Binder mutations at a strand edge of a YCII-related domain

This site on the YCII-related domain-containing protein from Corynebacterium flavescens poses a mixed chemical problem. An exposed strand edge offers backbone hydrogen bonds, while nearby nonpolar side chains lie among several arginines, so a partner has to cover greasy surface while accommodating charge.

Target sequence: MSIFAVTYDYRPNNPLIAENGAAHLEFLRGLSHAGQLISAGPFSDSQGGELLLLRLSSTNTGVSSAIALLDVDPYFRAGCLRARTFRQWDPSPSL

Starting 93-residue minibinder: SSASFDFKAFLSNFSEPQRPLADLFFRILSRRYPALLSDADSDAYTYDADAVIREVKRKMEESGLGGGADDFDDDELFDIYNDVKNAVRAARQ

Here is the predicted structure of the unmutated complex.
Amino acid sequence: MSIFAVTYDYRPNNPLIAENGAAHLEFLRGLSHAGQLISAGPFSDSQGGELLLLRLSSTNTGVSSAIALLDVDPYFRAGCLRARTFRQWDPSPSL
Amino acid sequence: SSASFDFKAFLSNFSEPQRPLADLFFRILSRRYPALLSDADSDAYTYDADAVIREVKRKMEESGLGGGADDFDDDELFDIYNDVKNAVRAARQ
């Protein structure tokens, strides 16, 4: 099992974010139902964007698996994002 | 599927002025995407659309193609980029 912290950088002045928001939420719900999403949400600062915490299976642990999983996100397909950053993330082992 | 990607049919989806840009985006993205997937040691990736678009603009200017990328506004360039990006990634699957 591996966890990826993914940040989305939104395309500026982009009505496509609002237009695709419902489809994006349904996509995230699908990931959550499959046990592949720990959490997600928009940043509240002036930069904006979104953080996603993905959980990958023990057989699909590389960054390429995380990329492929998010390539079908309506935000990515519609052109809402100017960049995505993928970083493997290790939660603290105890409190 | 077993079917190979039909590049000629793909380009027919673009207007004649757009086709040189779409072709160049396809060549650059087809190189970058497999290289990204084969780099097993990286623990951080950024896929920056602006960097790809800047590279295409530079290469069009260097080749001396008439009109080039500066005949299109930034939103039109992004739309071409996005269509090619989606096609390259779909062909990989």

Binding is judged from predicted interfaces, so structures and outcomes alike are computed, not measured. The binder pairs its first strand with the target's edge and lays its fifth helix against target Phe76 and Arg77. Each design mutates the baseline, the best binder so far.

Y45N and T46S alter the binder's strand. Tyr45 packs against target Val63, Ile67 and Phe86 and pairs with the Phe86 backbone, while Thr46 grazes target Arg84 and Thr85. This variant is predicted to be a far weaker binder than the baseline. The pose shifts, Asn45 only brushes target Arg84, Ser46 rests on target Thr85, and binder Asp43 loses its backbone bond to target Gln88. Lost aromatic packing is a likely cause, though the mutations are not separated.

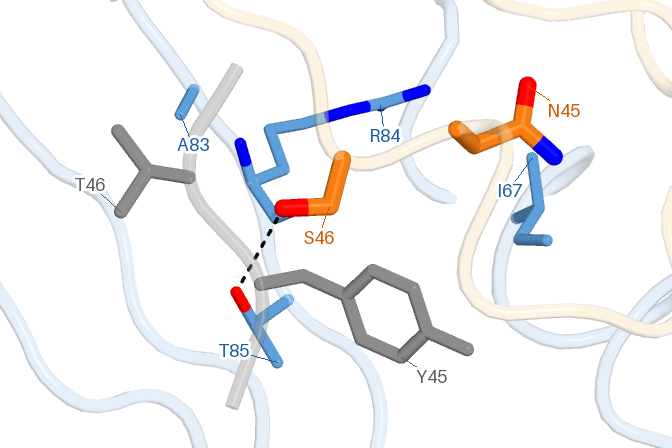
Y45N and T46S near target Ile67, Ala83, Arg84 and Thr85, with the old binder overlaid on the new pose (old side chains gray, new orange, target blue). The close-ups each come from a single predicted structure, whose polar contacts are dashed; some don't hold up in repeat predictions, and the text doesn't count them.

N82L replaces a fifth-helix asparagine that hydrogen-bonds to the backbone of target Arg77. With it in place, the binder is expected to bind far worse. No reliable complex emerges, plausibly because leucine cannot supply that bond.

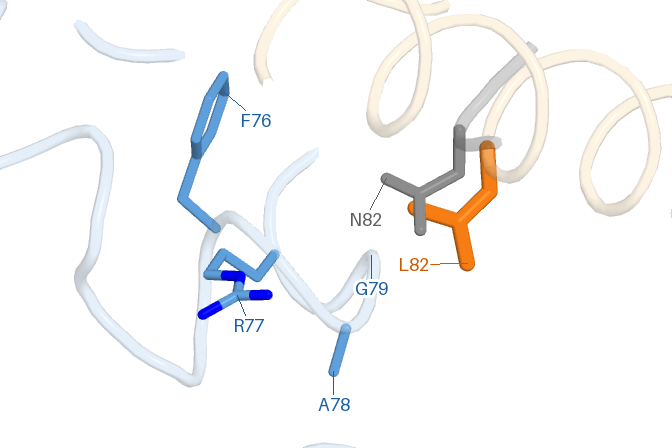
N82L beside target Phe76, Arg77, Ala78 and Gly79.

D43S and Y47D change a loop and a strand residue whose backbones bond to target Gln88 and Arg84, respectively. The mutant should, by prediction, bind far less avidly than the baseline. Its placement is uncertain, and this design alone cannot show which mutation is responsible.

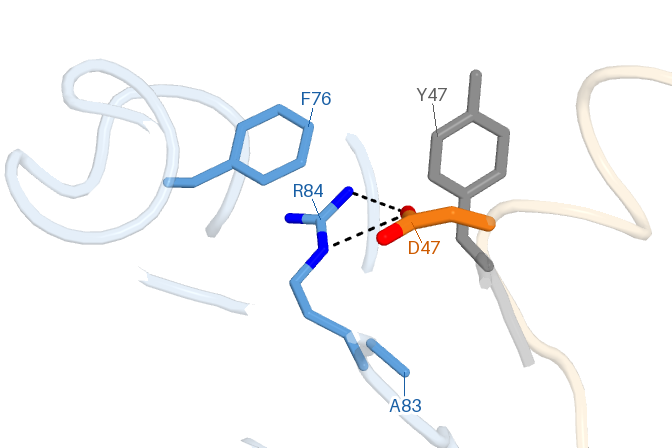
Y47D near target Phe76, Ala83 and Arg84.

S42V changes a loop serine that grazes target Val63. With this mutation, the target is expected to find the binder an essentially unchanged partner. Valine does pack against Val63, but the added contact apparently counts for little.

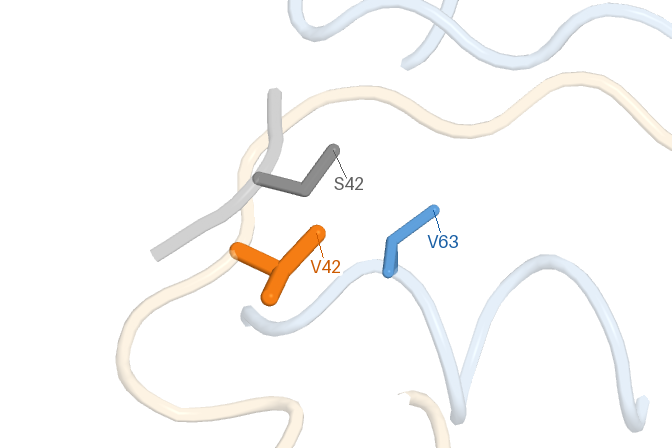
S42V beside target Val63.

F78E replaces a fifth-helix phenylalanine lying against target Arg11 and Gly79. Predicted binding is greatly diminished. The binder has no dependable pose, suggesting that a negative charge near the arginine cannot substitute for the ring's packing.

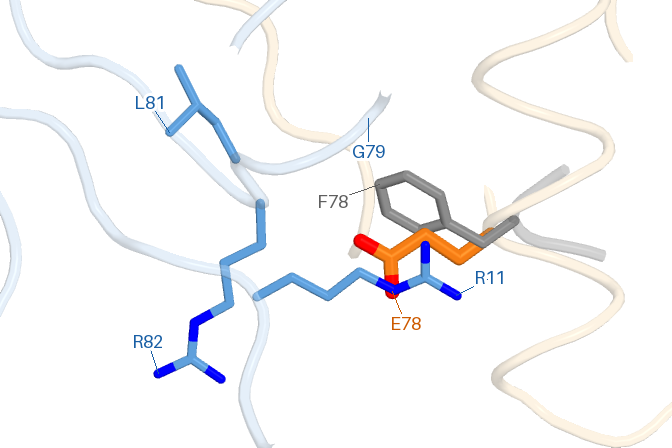
F78E overlaid on the baseline pose, with target Arg11, Gly79, Leu81 and Arg82.

T46F enlarges the strand threonine that lightly touches target Arg84 and Thr85. In the model, it makes a looser binder. The ring packs on target Thr85, but binder Tyr45 loses contact with target Val63, so the new packing may cost a more useful interaction.

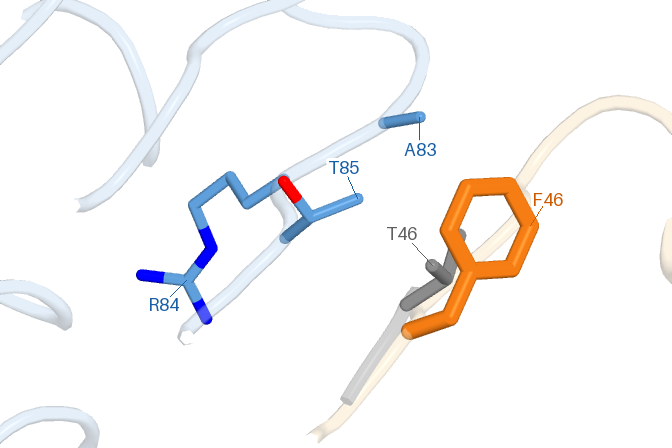
T46F near target Ala83, Arg84 and Thr85.

A49F and D75W come together. Ala49, in the binder's third helix, packs and pairs backbones with target Arg82, while Asp75 in the fifth forms a salt bridge with target Arg11. The variant is a far weaker binder in the prediction. No clear arrangement results; crowding by two large rings or loss of the bridge could be responsible.

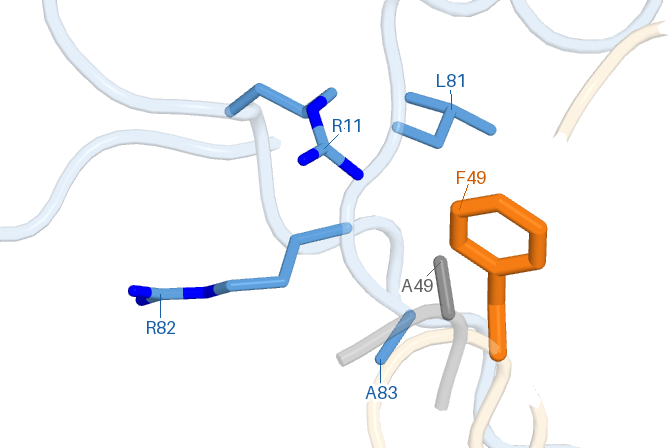
A49F near target Arg11, Leu81, Arg82 and Ala83.

F78L exchanges the ring over target Arg11 and Gly79 for a branched nonpolar side chain. With it in place, modelled binding is far worse. Leucine still reaches Arg11 but no longer packs on Gly79, which suggests that shape matters here beyond hydrophobicity.

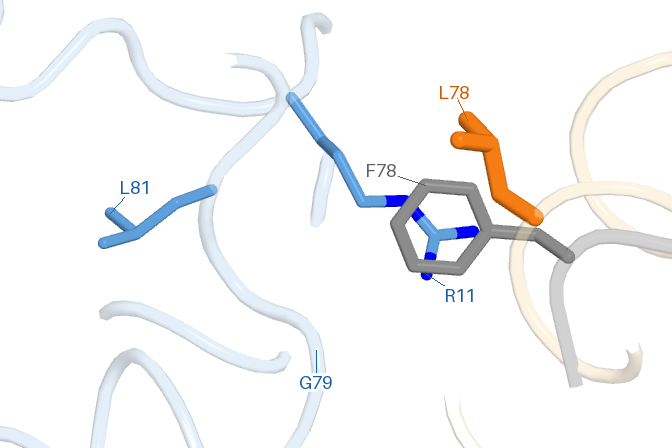
F78L beside target Arg11, Gly79 and Leu81.

K85V and R89E alter two fifth-helix residues that pack on target Phe76. Binder Lys85 also bonds to that residue's backbone, and binder Arg89 forms a salt bridge with target Asp71 while lying near the like-charged target Arg84. The mutant is expected to bind far less avidly. It cannot be placed reliably, perhaps because the lost bonds and a glutamate facing Asp71 outweigh any relief of repulsion between the arginines.

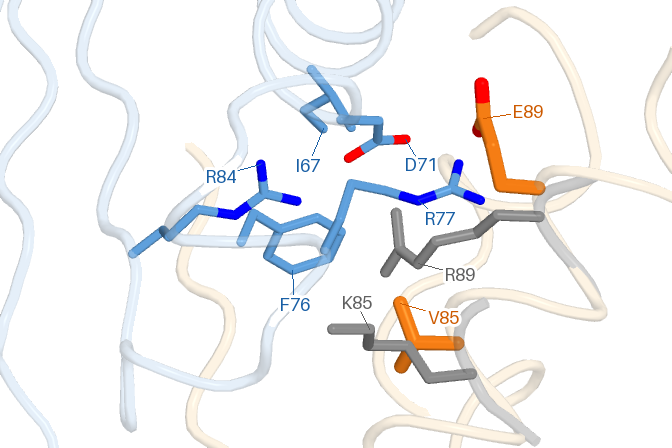
K85V and R89E near target Ile67, Asp71, Phe76, Arg77 and Arg84.

D48Q and D75Q neutralize two binder aspartates: Asp48 on the strand skims target Arg82 and Ala83, and Asp75 pairs with target Arg11. The target is predicted to find this a far looser partner. The docking is uncertain. Losing the salt bridge may contribute, but Asp75 is again not changed alone.

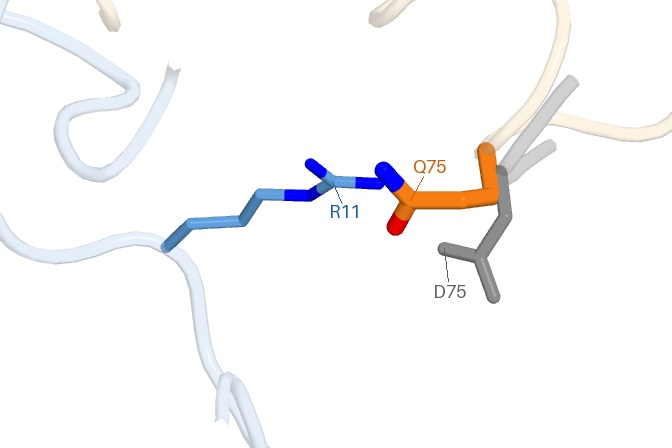
D75Q overlaid on the baseline pose, with target Arg11.

F78N puts a small amide in place of the ring contacting target Arg11 and Gly79. Computed binding is sharply diminished. No convincing complex forms, consistent with a need for a broad nonpolar face here.

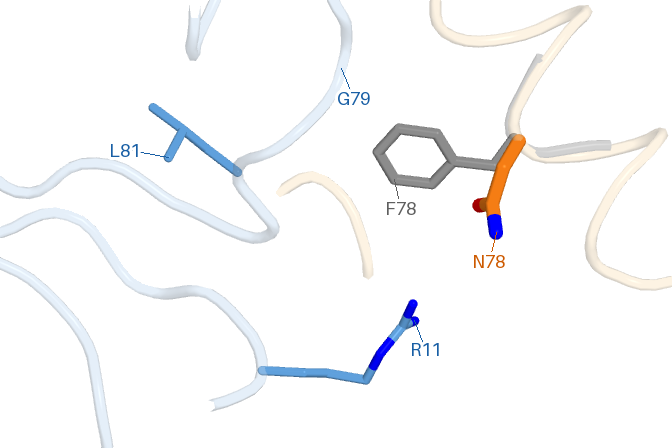
F78N beside target Arg11, Gly79 and Leu81.

D43S alone changes the loop aspartate whose backbone bonds to target Gln88. It makes a predicted tighter binder and joins the baseline. Serine keeps the same bond, so that contact does not explain the gain. The result points to Y47D, alone or in combination, as the liability in the earlier pair.

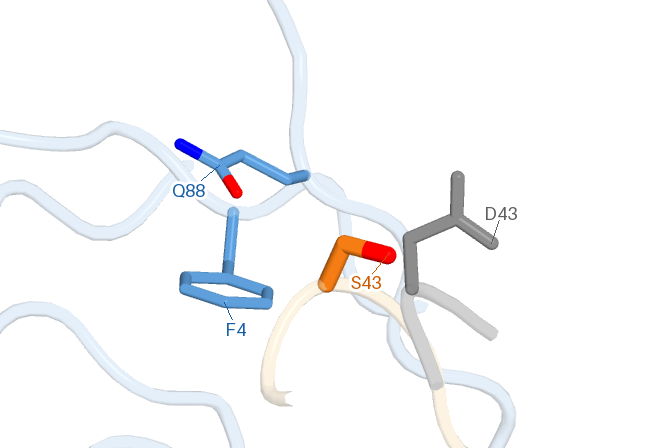
D43S near target Phe4 and Gln88.

A44S adds a hydroxyl to a strand residue in faint contact with target Val63, Phe86 and Arg87. The variant is about the same as the baseline in predicted binding and is not kept. Serine makes the same marginal contacts, apparently gaining no useful partner.

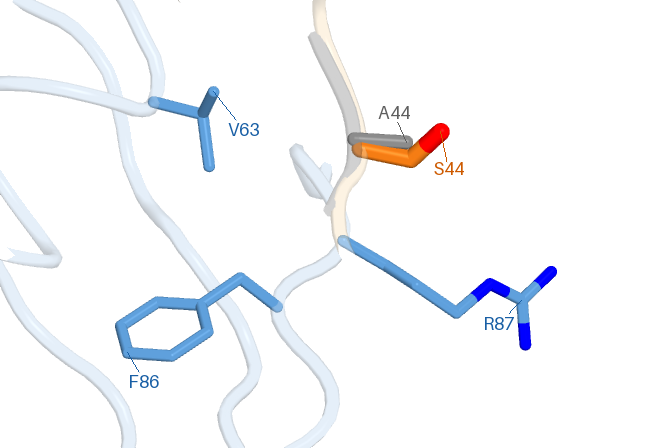
A44S near target Val63, Phe86 and Arg87.

Y45F removes the hydroxyl from the ring on target Val63, Ile67 and Phe86, while K85P replaces the lysine that grips target Phe76. With both in place, the binder is expected to bind far worse. Its position is unresolved. Proline could disrupt the helix as well as remove the lysine's bond, but a role for the hydroxyl cannot be excluded.

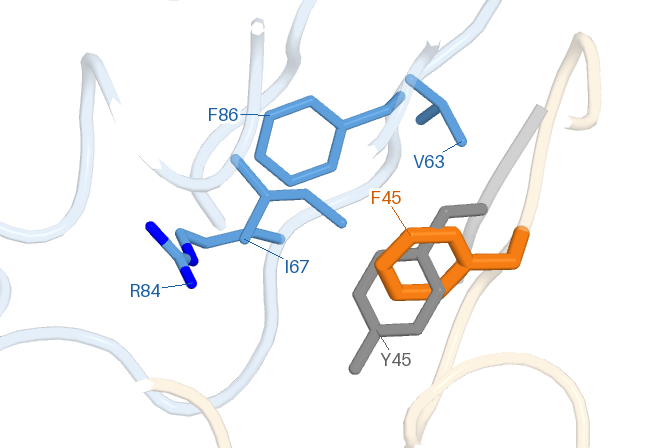
Y45F near target Val63, Ile67, Arg84 and Phe86.

Y47G removes a strand side chain; in the current baseline, this tyrosine only brushes target Ala83 and Arg84. The mutant is predicted to bind more avidly and becomes the baseline. Glycine restores the starting design's backbone bond to Arg84, although a salt bridge between binder Asp79 and target Arg11 disappears. Strand pairing may matter more here than the ring, while the aspartate tried earlier may have brought a poorly accommodated charge.

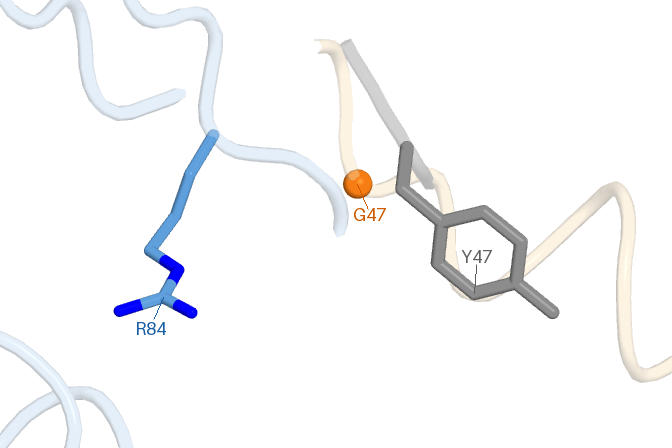
Y47G beside target Arg84.

Y33I replaces a second-helix tyrosine hydrogen-bonded to target Asp71, and F78Y adds a hydroxyl to the ring now against target Arg11, Gly79 and Arg82. The target is expected to find the result a far looser partner. No trustworthy pose is obtained. A poorly fitting hydroxyl would match the sensitivity of binder position 78, though either mutation could be responsible.

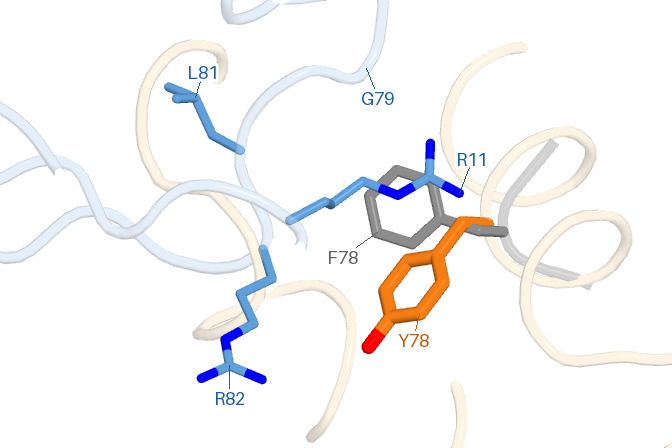
F78Y overlaid on the baseline pose, with target Arg11, Gly79, Leu81 and Arg82.

P34N and A90D change residues in the second and fifth helices, neither in steady contact with the target. Predicted binding is enhanced, and both are carried forward. Binder Asp90 forms a salt bridge with target Arg77, Asn34 makes no lasting contact, and binder Tyr33 loses its bond to target Asp71. The new charge pair is a plausible cause, but removing a helical proline may also help.

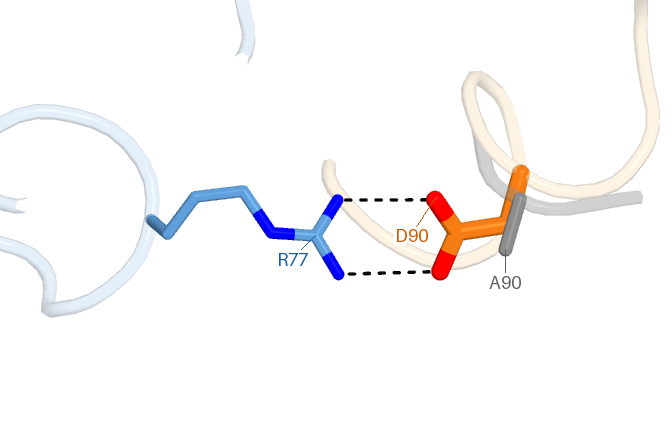
A90D beside target Arg77.

A40P changes a loop alanine with no persistent target contact. It leaves the modelled binder neither appreciably tighter nor looser, and the baseline stands. A backbone hydrogen bond to target Gly62 appears, seemingly with little net benefit.

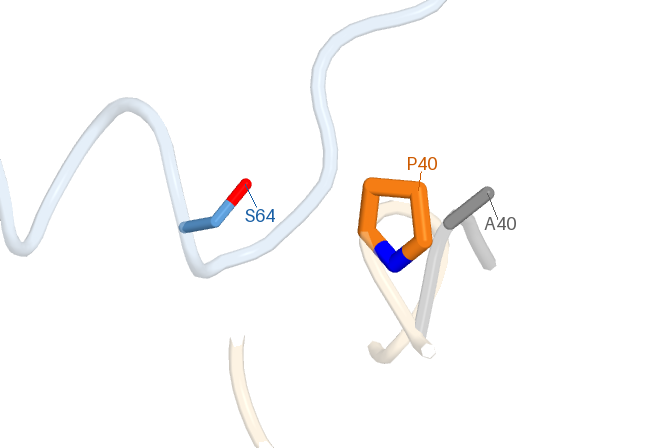
A40P near target Ser64.

The best design carries P34N, D43S, Y47G and A90D. It has a confidently modelled interface and is predicted to bind far better than the start.

Final sequence: SSASFDFKAFLSNFSEPQRPLADLFFRILSRRYNALLSDADSSAYTGDADAVIREVKRKMEESGLGGGADDFDDDELFDIYNDVKNAVRDARQ

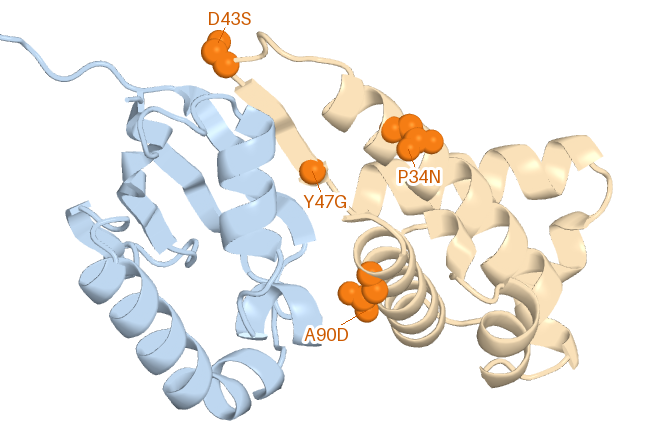
The final complex, with the target pale blue, the binder pale orange and side chains that differ from the start as orange spheres.

The predictions favor a binder whose positions 43, 45, 47 and 49 pair backbones with target Gln88, Phe86, Arg84 and Arg82. Serine suits 43 and glycine 47, with tyrosine retained at 45 to cover target Val63, Ile67 and Phe86. On the binder's fifth helix, they favor phenylalanine at 78 against target Arg11 and Gly79, and asparagine at 82 for the target Arg77 backbone. The best design also keeps hydrogen bonds from binder Lys85 and Asn86, and matches its Asp75, Arg89 and Asp90 to target Arg11, Asp71 and Arg77, although none of these is tested singly.

The predictions disfavor replacing binder Phe78, making position 82 nonpolar, placing a bulky ring at 46 and, probably, putting aspartate at 47. Extra loop contacts at binder positions 40 and 42 bring little predicted gain.